The binder covers a largely helical surface of the tyrosine recombinase XerC from Mobiluncus curtisii, where arginines, lysines and histidines lie alongside nonpolar patches. The binder is a 63-residue minibinder with two helices joined by a loop. All structures and binding effects described here are predicted, and none has been measured.

Target sequence: MITRAIHQALAANDHRLELLIRFGAYLGLRCAEIARVHARDWDGELLIVHGKGGKRRALPVADPTLKMALNTATGYLFPGGTEGHLSPGHVSKLLSRGLPDGITGHMLRHRFGTKGYEATRDLLAVGAALGHSKPETTQRYIRLPSDAIVAVVSGASS

Starting binder sequence: DEIISDMEEIIADLSELIEQLQKIQNKVPPDEDEVFEDLEEIIDELDFSIFMLKDLIEEEENQ

Structure prediction before any mutation:
Amino acid sequence: MITRAIHQALAANDHRLELLIRFGAYLGLRCAEIARVHARDWDGELLIVHGKGGKRRALPVADPTLKMALNTATGYLFPGGTEGHLSPGHVSKLLSRGLPDGITGHMLRHRFGTKGYEATRDLLAVGAALGHSKPETTQRYIRLPSDAIVAVVSGASS
Amino acid sequence: DEIISDMEEIIADLSELIEQLQKIQNKVPPDEDEVFEDLEEIIDELDFSIFMLKDLIEEEENQ
């Protein structure tokens, strides 16, 4: 399903939709977080994801297509709108329209969590990777991703 | 096991509530990003409860 949706986006020359799908499915980002992805947050190995309320987490990027996009970007990956990037609602609509009927951007993030949990059986690591954890746990992962977070991302990218 | 079956029913109910919240979220005007993000956070809380229940089911199945 995800691979087919990506191939359909590529066949339509919709590289923006391809990247939107990959950020949701393979990194588990919220639509608002996808909207804010910026080249300054990428260091070649880790992407700093900026959540609501100033929350941050560092995620390794296993997907080669996402790495290539991040390596070549100079600003926001999804430019537009009044803030210099797409709005979260616009990201959500692009995903819902580009994915198979009934599939939403949230469902890509849920898939990431499900596959990460199946691969690790580590709820705390999944929560940290999703940016849904107690502040203490989130703070621990901001500096360096743990082996547990790496395993979640690797499991979800299969 | 009746406890596992009950938790699975709650997971299904949570999934349905998330779908209802997504329908509400789709009605948020394009210029209200903060409301959209607030709804996204509420949906996340419910979705993470699903992962918590799955973790509890796994613990019960291993006893």

The binder's second helix makes most of the starting contacts, running from the target's Pro88 past Arg30 and His106 to Tyr117. In each round, swaps are made in the binder and compared with the best design so far.

## Round 1: D38E and E40V

The binder's Asp38 forms a salt bridge with the target's Lys52, while its Glu40 rests against target Arg30 and Cys31 and hydrogen bonds to the backbone of Cys31 and Ala32. Together, D38E and E40V are computed to be strongly unfavorable. No reliable binding pose emerges. Valine cannot accept those hydrogen bonds, a plausible cause, although the swaps are not separated here.

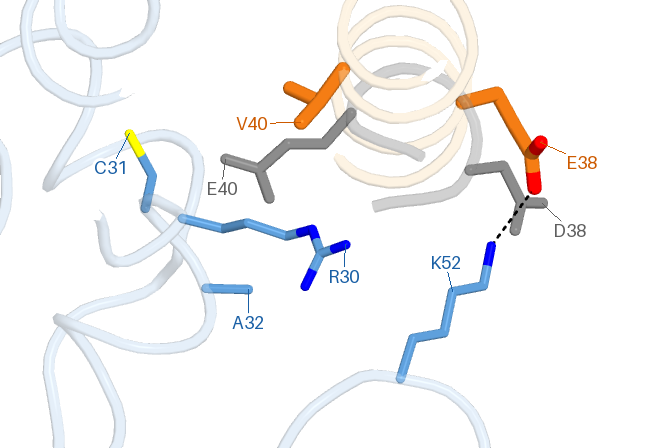
D38E and E40V near target Arg30, Cys31, Ala32 and Lys52, with old side chains gray, new ones orange and target residues blue. In every panel, a dashed line is a polar contact in that particular model; only those that persist from model to model count as bonds in the text.

## Round 2: F48W

F48W enlarges an aromatic residue that lies against the target's Leu123, Gly127 and His132. The variant scores above the starting design and is carried forward. Tryptophan keeps these neighbors and also reaches Val126 and Leu130, so its larger ring probably covers this nonpolar patch more fully.

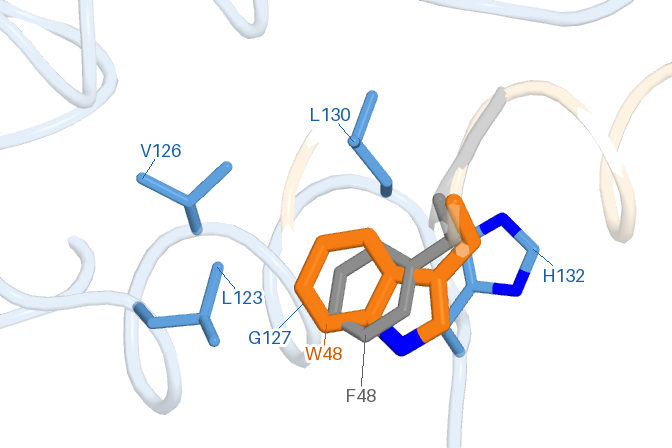
F48W among target Leu123, Val126, Gly127, Leu130 and His132.

## Round 3: D55Q

Binder Asp55 hydrogen bonds to the target's Tyr117 and touches both that ring and Leu123. D55Q is predicted to destabilize the complex and is dropped. Glutamine retains only the packing on Tyr117. Elsewhere, binder Phe51 shifts from target His110 toward Tyr117 and Leu123, and binder Gln22 loses its contacts, suggesting that the cost extends beyond the swapped position.

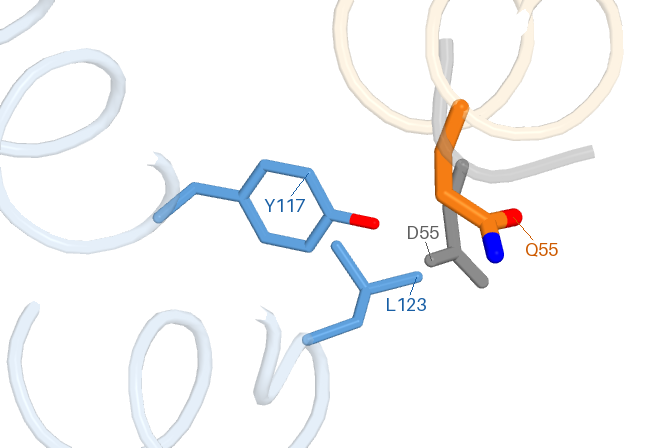
D55Q beside target Tyr117 and Leu123.

## Round 4: E40H

E40H puts an imidazole in place of the carboxylate that bonds to the target backbone at Cys31 and Ala32. The design ranks far worse. Histidine touches only Arg30, and a new salt bridge from binder Glu41 to target Lys52 does not compensate. Backbone NH groups suit a charged acceptor, which the ring apparently cannot replace.

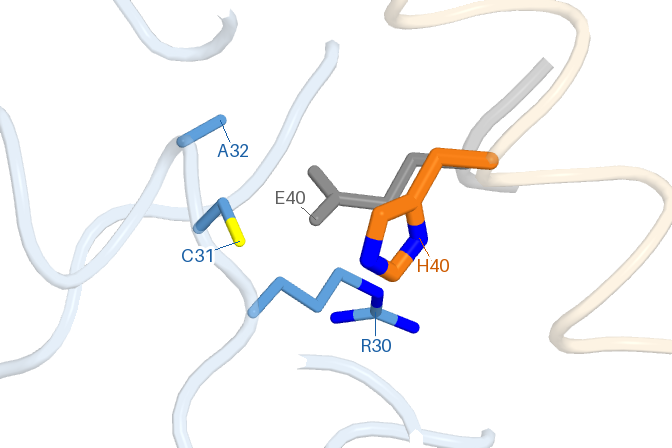
E40H near target Arg30, Cys31 and Ala32.

## Round 5: D44H and D47L

Binder Asp44 forms salt bridges with target Arg30 and Arg109, and binder Asp47 sits against His106 and His110, hydrogen bonding to the latter. With D44H and D47L, the design scores far below the best so far. Its placement on the target becomes uncertain. Bulkier side chains may fit this polar center poorly, but either swap could be responsible.

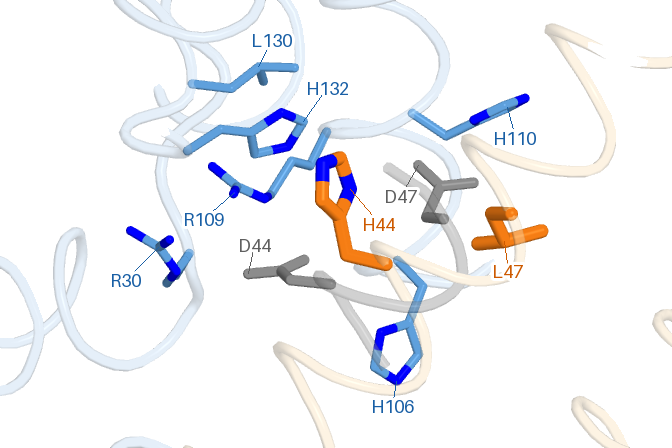
D44H and D47L near target Arg30, His106, Arg109, His110 and His132.

## Round 6: E40G

E40G removes the side chain that contacts the target's Arg30, Cys31 and Ala32. This is computed to be highly unfavorable. Glycine makes no lasting contact and may also loosen the helix. Since both a ring and the absence of a side chain fare badly, the glutamate's backbone hydrogen bonds are the likeliest common loss.

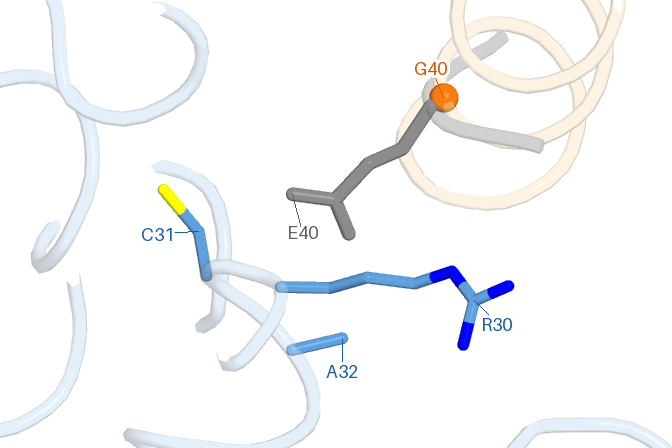
E40G beside target Arg30, Cys31 and Ala32.

## Round 7: Q22L and P30E

Gln22, in the binder's first helix, hydrogen bonds to target Thr104 and touches His106, while Pro30 in the binder's loop only grazes Ser87. Q22L with P30E is predicted to stabilize the complex, and both are kept. Leucine gives up the hydrogen bond but stays against His106, and glutamate reaches target His90. Nonpolar packing or an acid near a basic surface could each account for the gain.

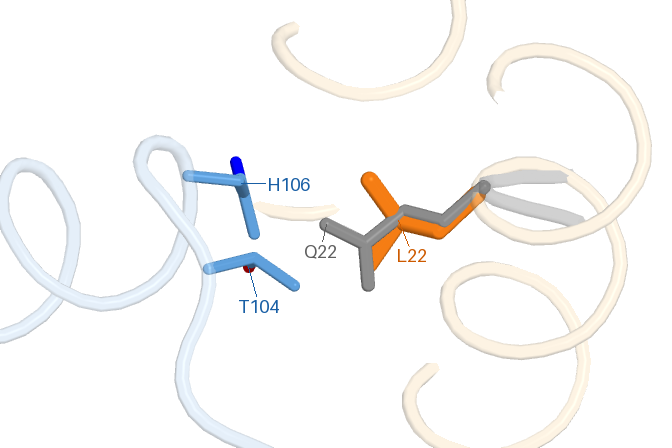
Q22L beside target Thr104 and His106.

## Round 8: E19A, D44S, M52Q and D55Y

In the binder, Glu19 has no persistent contact, and Met52 brushes target Leu123. Asp44 pairs with target Arg30 and Arg109 and now also bonds to His132, while Asp55 engages Tyr117 and Leu123. The combination of E19A, D44S, M52Q and D55Y ranks better and becomes the best design so far.

Ser44 hydrogen bonds to Arg30, Arg109 and His132, so a small neutral side chain can serve this site. Tyr55 lies against Tyr117 and Leu123 without the old hydrogen bond, perhaps making up for it with aromatic surface. Ala19 and Gln52 add no contacts, while binder Ile18 and Glu45 gain contacts with target His106 and His132, respectively. No single swap can be credited.

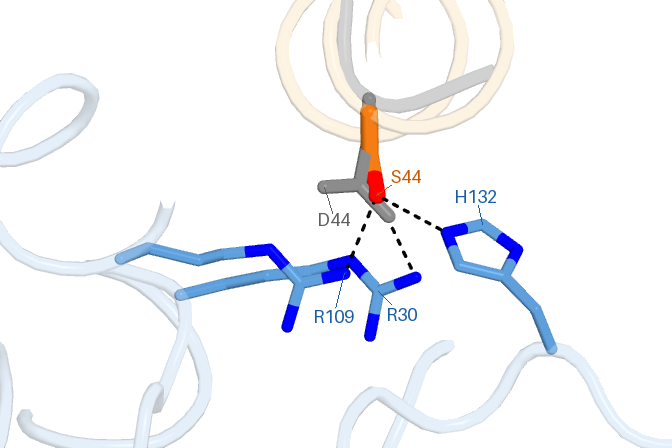
D44S among target Arg30, Arg109 and His132.

## Round 9: P29G

P29G frees the binder's loop at a proline with no regular target contact. The design ranks about the same, and the swap is not adopted. Glycine skims target Gly89, and binder Glu30 gains contacts with Ser87 and Gly89. Greater flexibility may offset these additions.

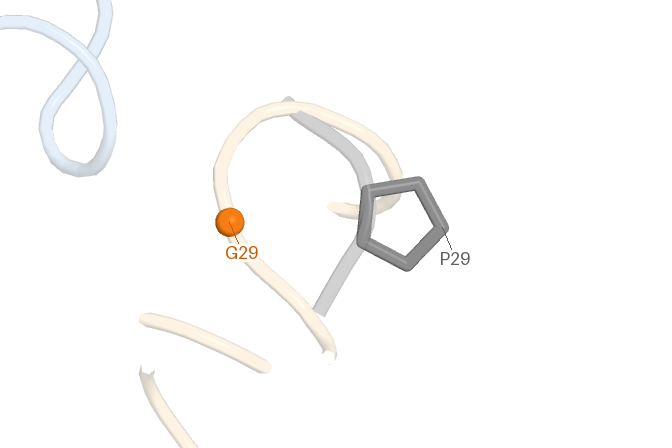
P29G, with the old binder overlaid on the new pose and no target residue close enough to draw.

## Round 10: F36L, E37V, I43E and F51M

Binder Phe36 covers target Pro88, Gly89 and Ser92, and Glu37 forms a salt bridge with Arg36 while touching Ala32 and Lys52. Binder Ile43 meets His106, and Phe51 lies across His110, Gly113 and Thr114. F36L, E37V, I43E and F51M together are predicted to destabilize the complex greatly.

Leu36 keeps only Gly89, Val37 trades its partners for Pro88, Glu43 scarcely reaches His106, and Met51 contacts Gly113 and Leu123. Binder Glu40 also loses its bond to Ala32. The cost is probably shared, with flat rings perhaps better suited to surfaces left exposed by glycines.

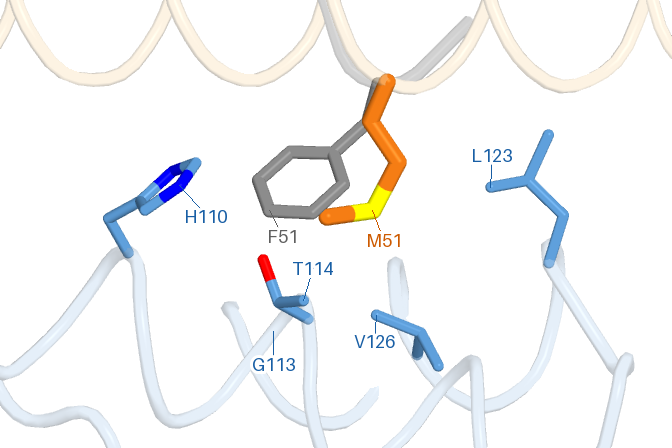
F51M near target His110, Gly113, Thr114 and Leu123.

## Round 11: F36I, D38N, E41Y and D47T

F36I replaces the ring over target Pro88, and D47T changes the hydrogen-bond partner of target His110. D38N and E41Y remove acids paired with target Lys52 and Arg30, respectively. The set scores far below the best design so far. No dependable pose is found, so the cause stays open, though losing so much negative charge opposite a basic surface could contribute.

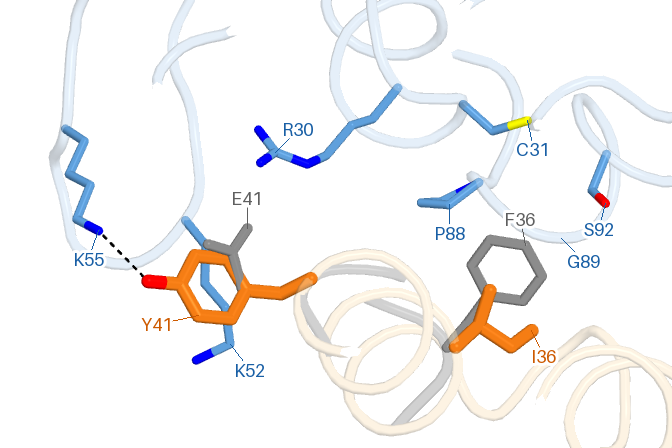
E41Y and F36I near target Arg30, Lys52, Pro88, Gly89 and Ser92.

## Round 12: E30P, F36M, Q52R and E58R

Binder Glu30 touches target His90 and now pairs with Lys93, Phe36 covers the Pro88 patch, Gln52 grazes Leu123, and Glu58 bonds to Tyr117 and Arg121. Combining E30P, F36M, Q52R and E58R is computed to be very unfavorable. Pro30 only brushes Ser87, Met36 keeps just Gly89, and Arg52 adds no contact. Arg58 still touches Tyr117 but places a positive charge beside Arg121, so repulsion probably compounds the lost salt bridges and packing.

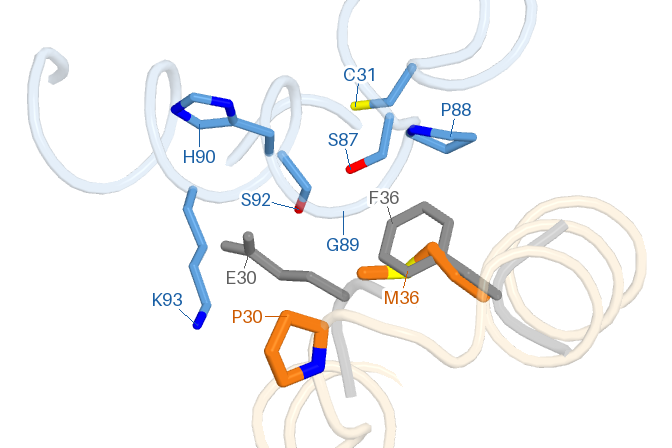
F36M and E30P near target Ser87, Pro88, Gly89, His90, Ser92 and Lys93.

## Round 13: D33N and D38A

D33N and D38A neutralize binder acids that touch target Pro88 and pair with Lys52, respectively. The predicted stability is essentially unchanged, and neither swap is retained. Asn33 stays on Pro88, while Ala38 hardly reaches Lys52. That salt bridge appears dispensable, possibly because binder Glu37 and Glu41 also lie by the lysine.

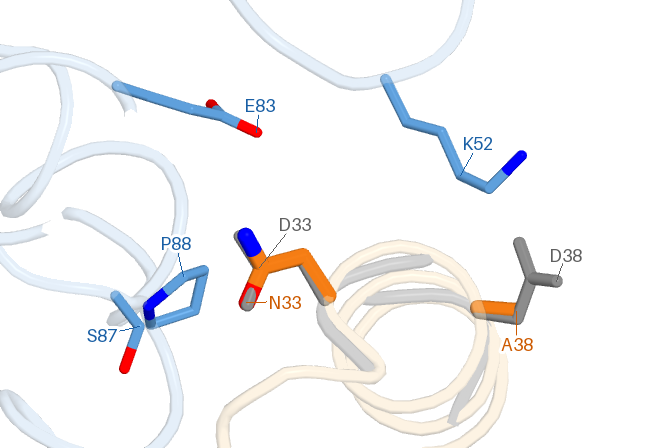
D33N and D38A near target Lys52, Ser87 and Pro88.

## Round 14: E30D, F36H, E37L and E45S

E30D shortens the acid paired with target Lys93, and F36H alters the ring on the Pro88 patch. E37L removes the partner of target Arg36, and E45S shrinks a residue bonded to His132. This variant ranks worse. Asp30 preserves its salt bridge, but His36 touches only Gly89, Leu37 only Ala32, and Ser45 barely meets His132. Any of these losses could explain the decline.

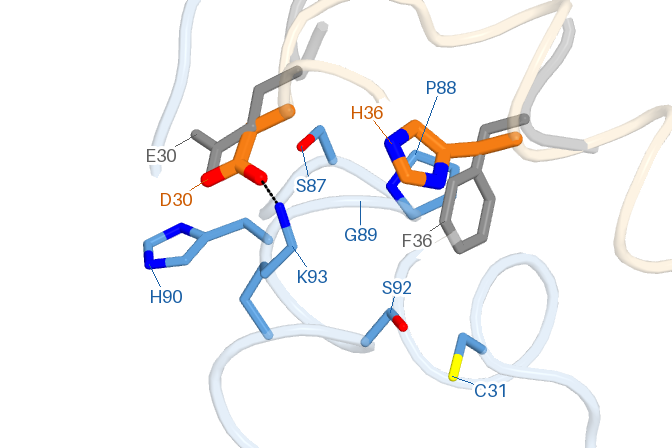
E30D and F36H near target Ser87, Pro88, Gly89, His90, Ser92 and Lys93.

## Round 15: D31S and K54E

D31S and K54E change binder residues that make no sustained contact with the target. The pair is computed to be roughly neutral and is set aside. Neither replacement reaches the target, which probably explains why these charge changes matter little.

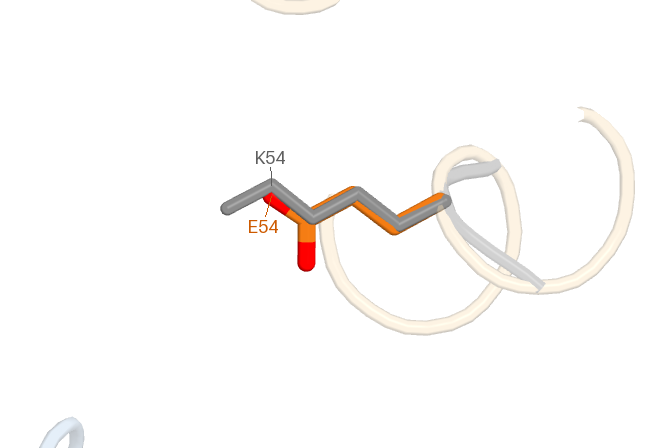
K54E, with no target residue near enough to show.

## Round 16: E2P and E16A

E2P and E16A replace glutamates in the binder's first helix, both clear of the interface. The variant scores level with the best design so far, which stays in place. The new residues also make no contact, and proline is probably tolerated because it sits at the start of the helix.

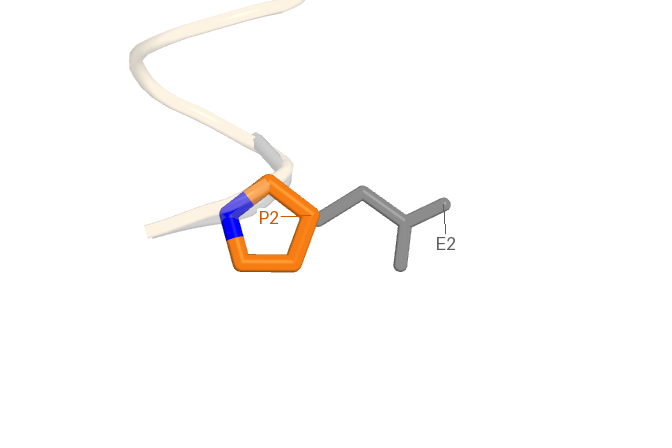
E2P, with no target residue within drawing range.

## Round 17: E30M and F36T

Binder Glu30 engages target His90 and Lys93, and Phe36 spans Pro88, Gly89 and Ser92. E30M with F36T is predicted to destabilize the complex. Methionine spreads over Gly89, His90 and Lys93 and bonds to Ser87 through the backbone, but it cannot form the salt bridge. Threonine reaches only Pro88. The added loop contacts seem insufficient to replace the charge and the ring.

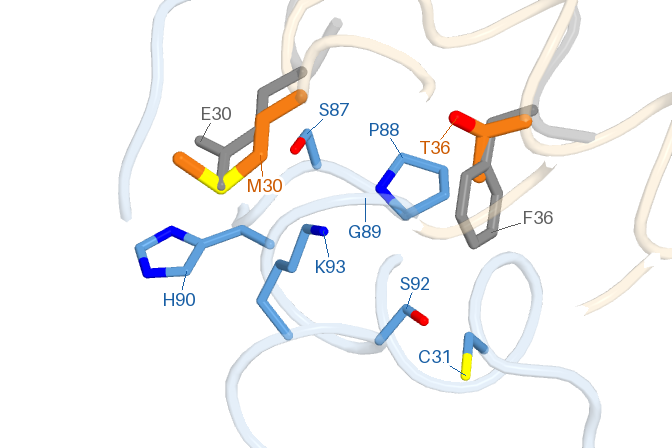
E30M and F36T near target Ser87, Pro88, Gly89, His90, Ser92 and Lys93.

## Round 18: L22P, F36R, I43E and E45M

L22P and I43E replace nonpolar residues resting on target His106, F36R puts a charge at the Pro88 patch, and E45M removes a hydrogen-bond partner of His132. The result ranks far worse. The binder has no well-defined position on the target. Proline may disrupt the first helix and arginine may suit the basic surroundings poorly, but neither effect is isolated.

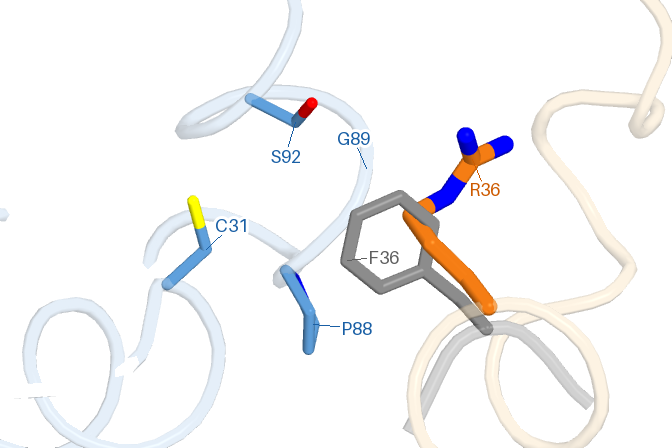
F36R near target Cys31, Pro88, Gly89 and Ser92.

## Round 19: D33N

D33N, this time alone, changes the binder aspartate that touches target Pro88. It is computed to make no appreciable difference and is not kept. Asparagine holds the same contact, suggesting that charge matters little here and that D38A was also close to neutral in round 13.

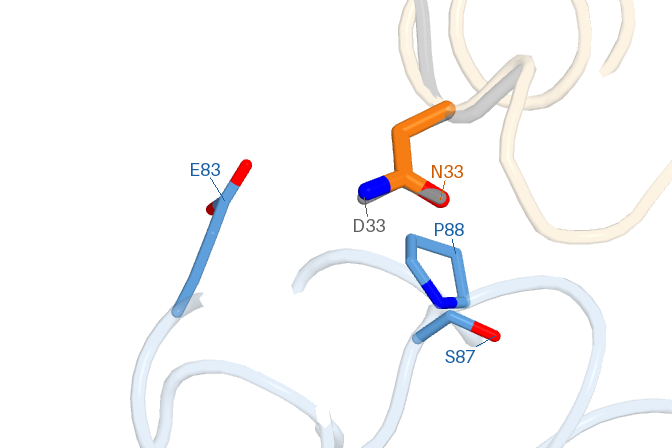
D33N near target Glu83, Ser87 and Pro88.

## The resulting design

The best design overall comes from round 8 and carries E19A, Q22L, P30E, D44S, F48W, M52Q and D55Y. It ranks far better than the start, and its interface is predicted with confidence.

Final binder sequence: DEIISDMEEIIADLSELIAQLLKIQNKVPEDEDEVFEDLEEIISELDWSIFQLKYLIEEEENQ

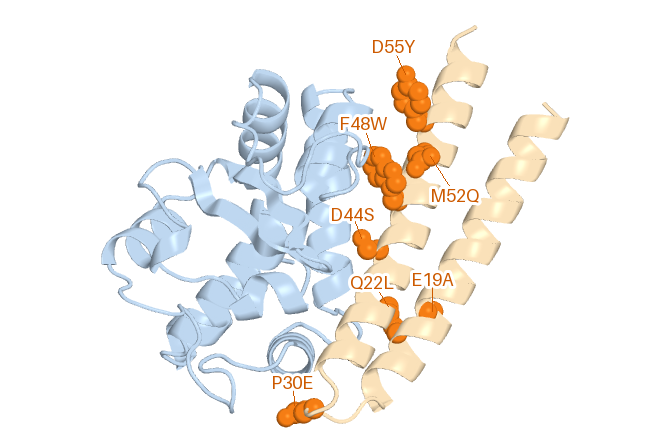
The final complex, with the target pale blue, the binder pale orange and side chains that differ from the start as orange spheres.

The predictions favor a helix that combines polar anchors with aromatic packing. Single swaps give the clearest support to binder Glu40, which bonds to the target backbone at Cys31 and Ala32, and to Trp48 on the nonpolar patch from Leu123 to Leu130.

Evidence from combined swaps is less direct. It favors phenylalanines at binder position 36, over target Pro88 and Gly89, and at position 51, over Gly113. It also supports tyrosine at 55 against Tyr117 and Leu123, and nonpolar residues at 22 and 43 against His106. The polar center is suited by small hydrogen-bonding residues, Ser44 toward target Arg30, Arg109 and His132, and Asp47 toward His110. Acids at binder positions 30, 37, 41 and 58 complement target Lys93, Arg36, Arg30 and Arg121, respectively.

Binder positions 2, 16, 29, 31, 33, 38 and 54 appear to tolerate change. The predictions argue against replacing Glu40 or placing glutamine at 55 and, more tentatively, against giving up Phe36, crowding positions 44 and 47, or setting a positive charge beside the target's Arg121.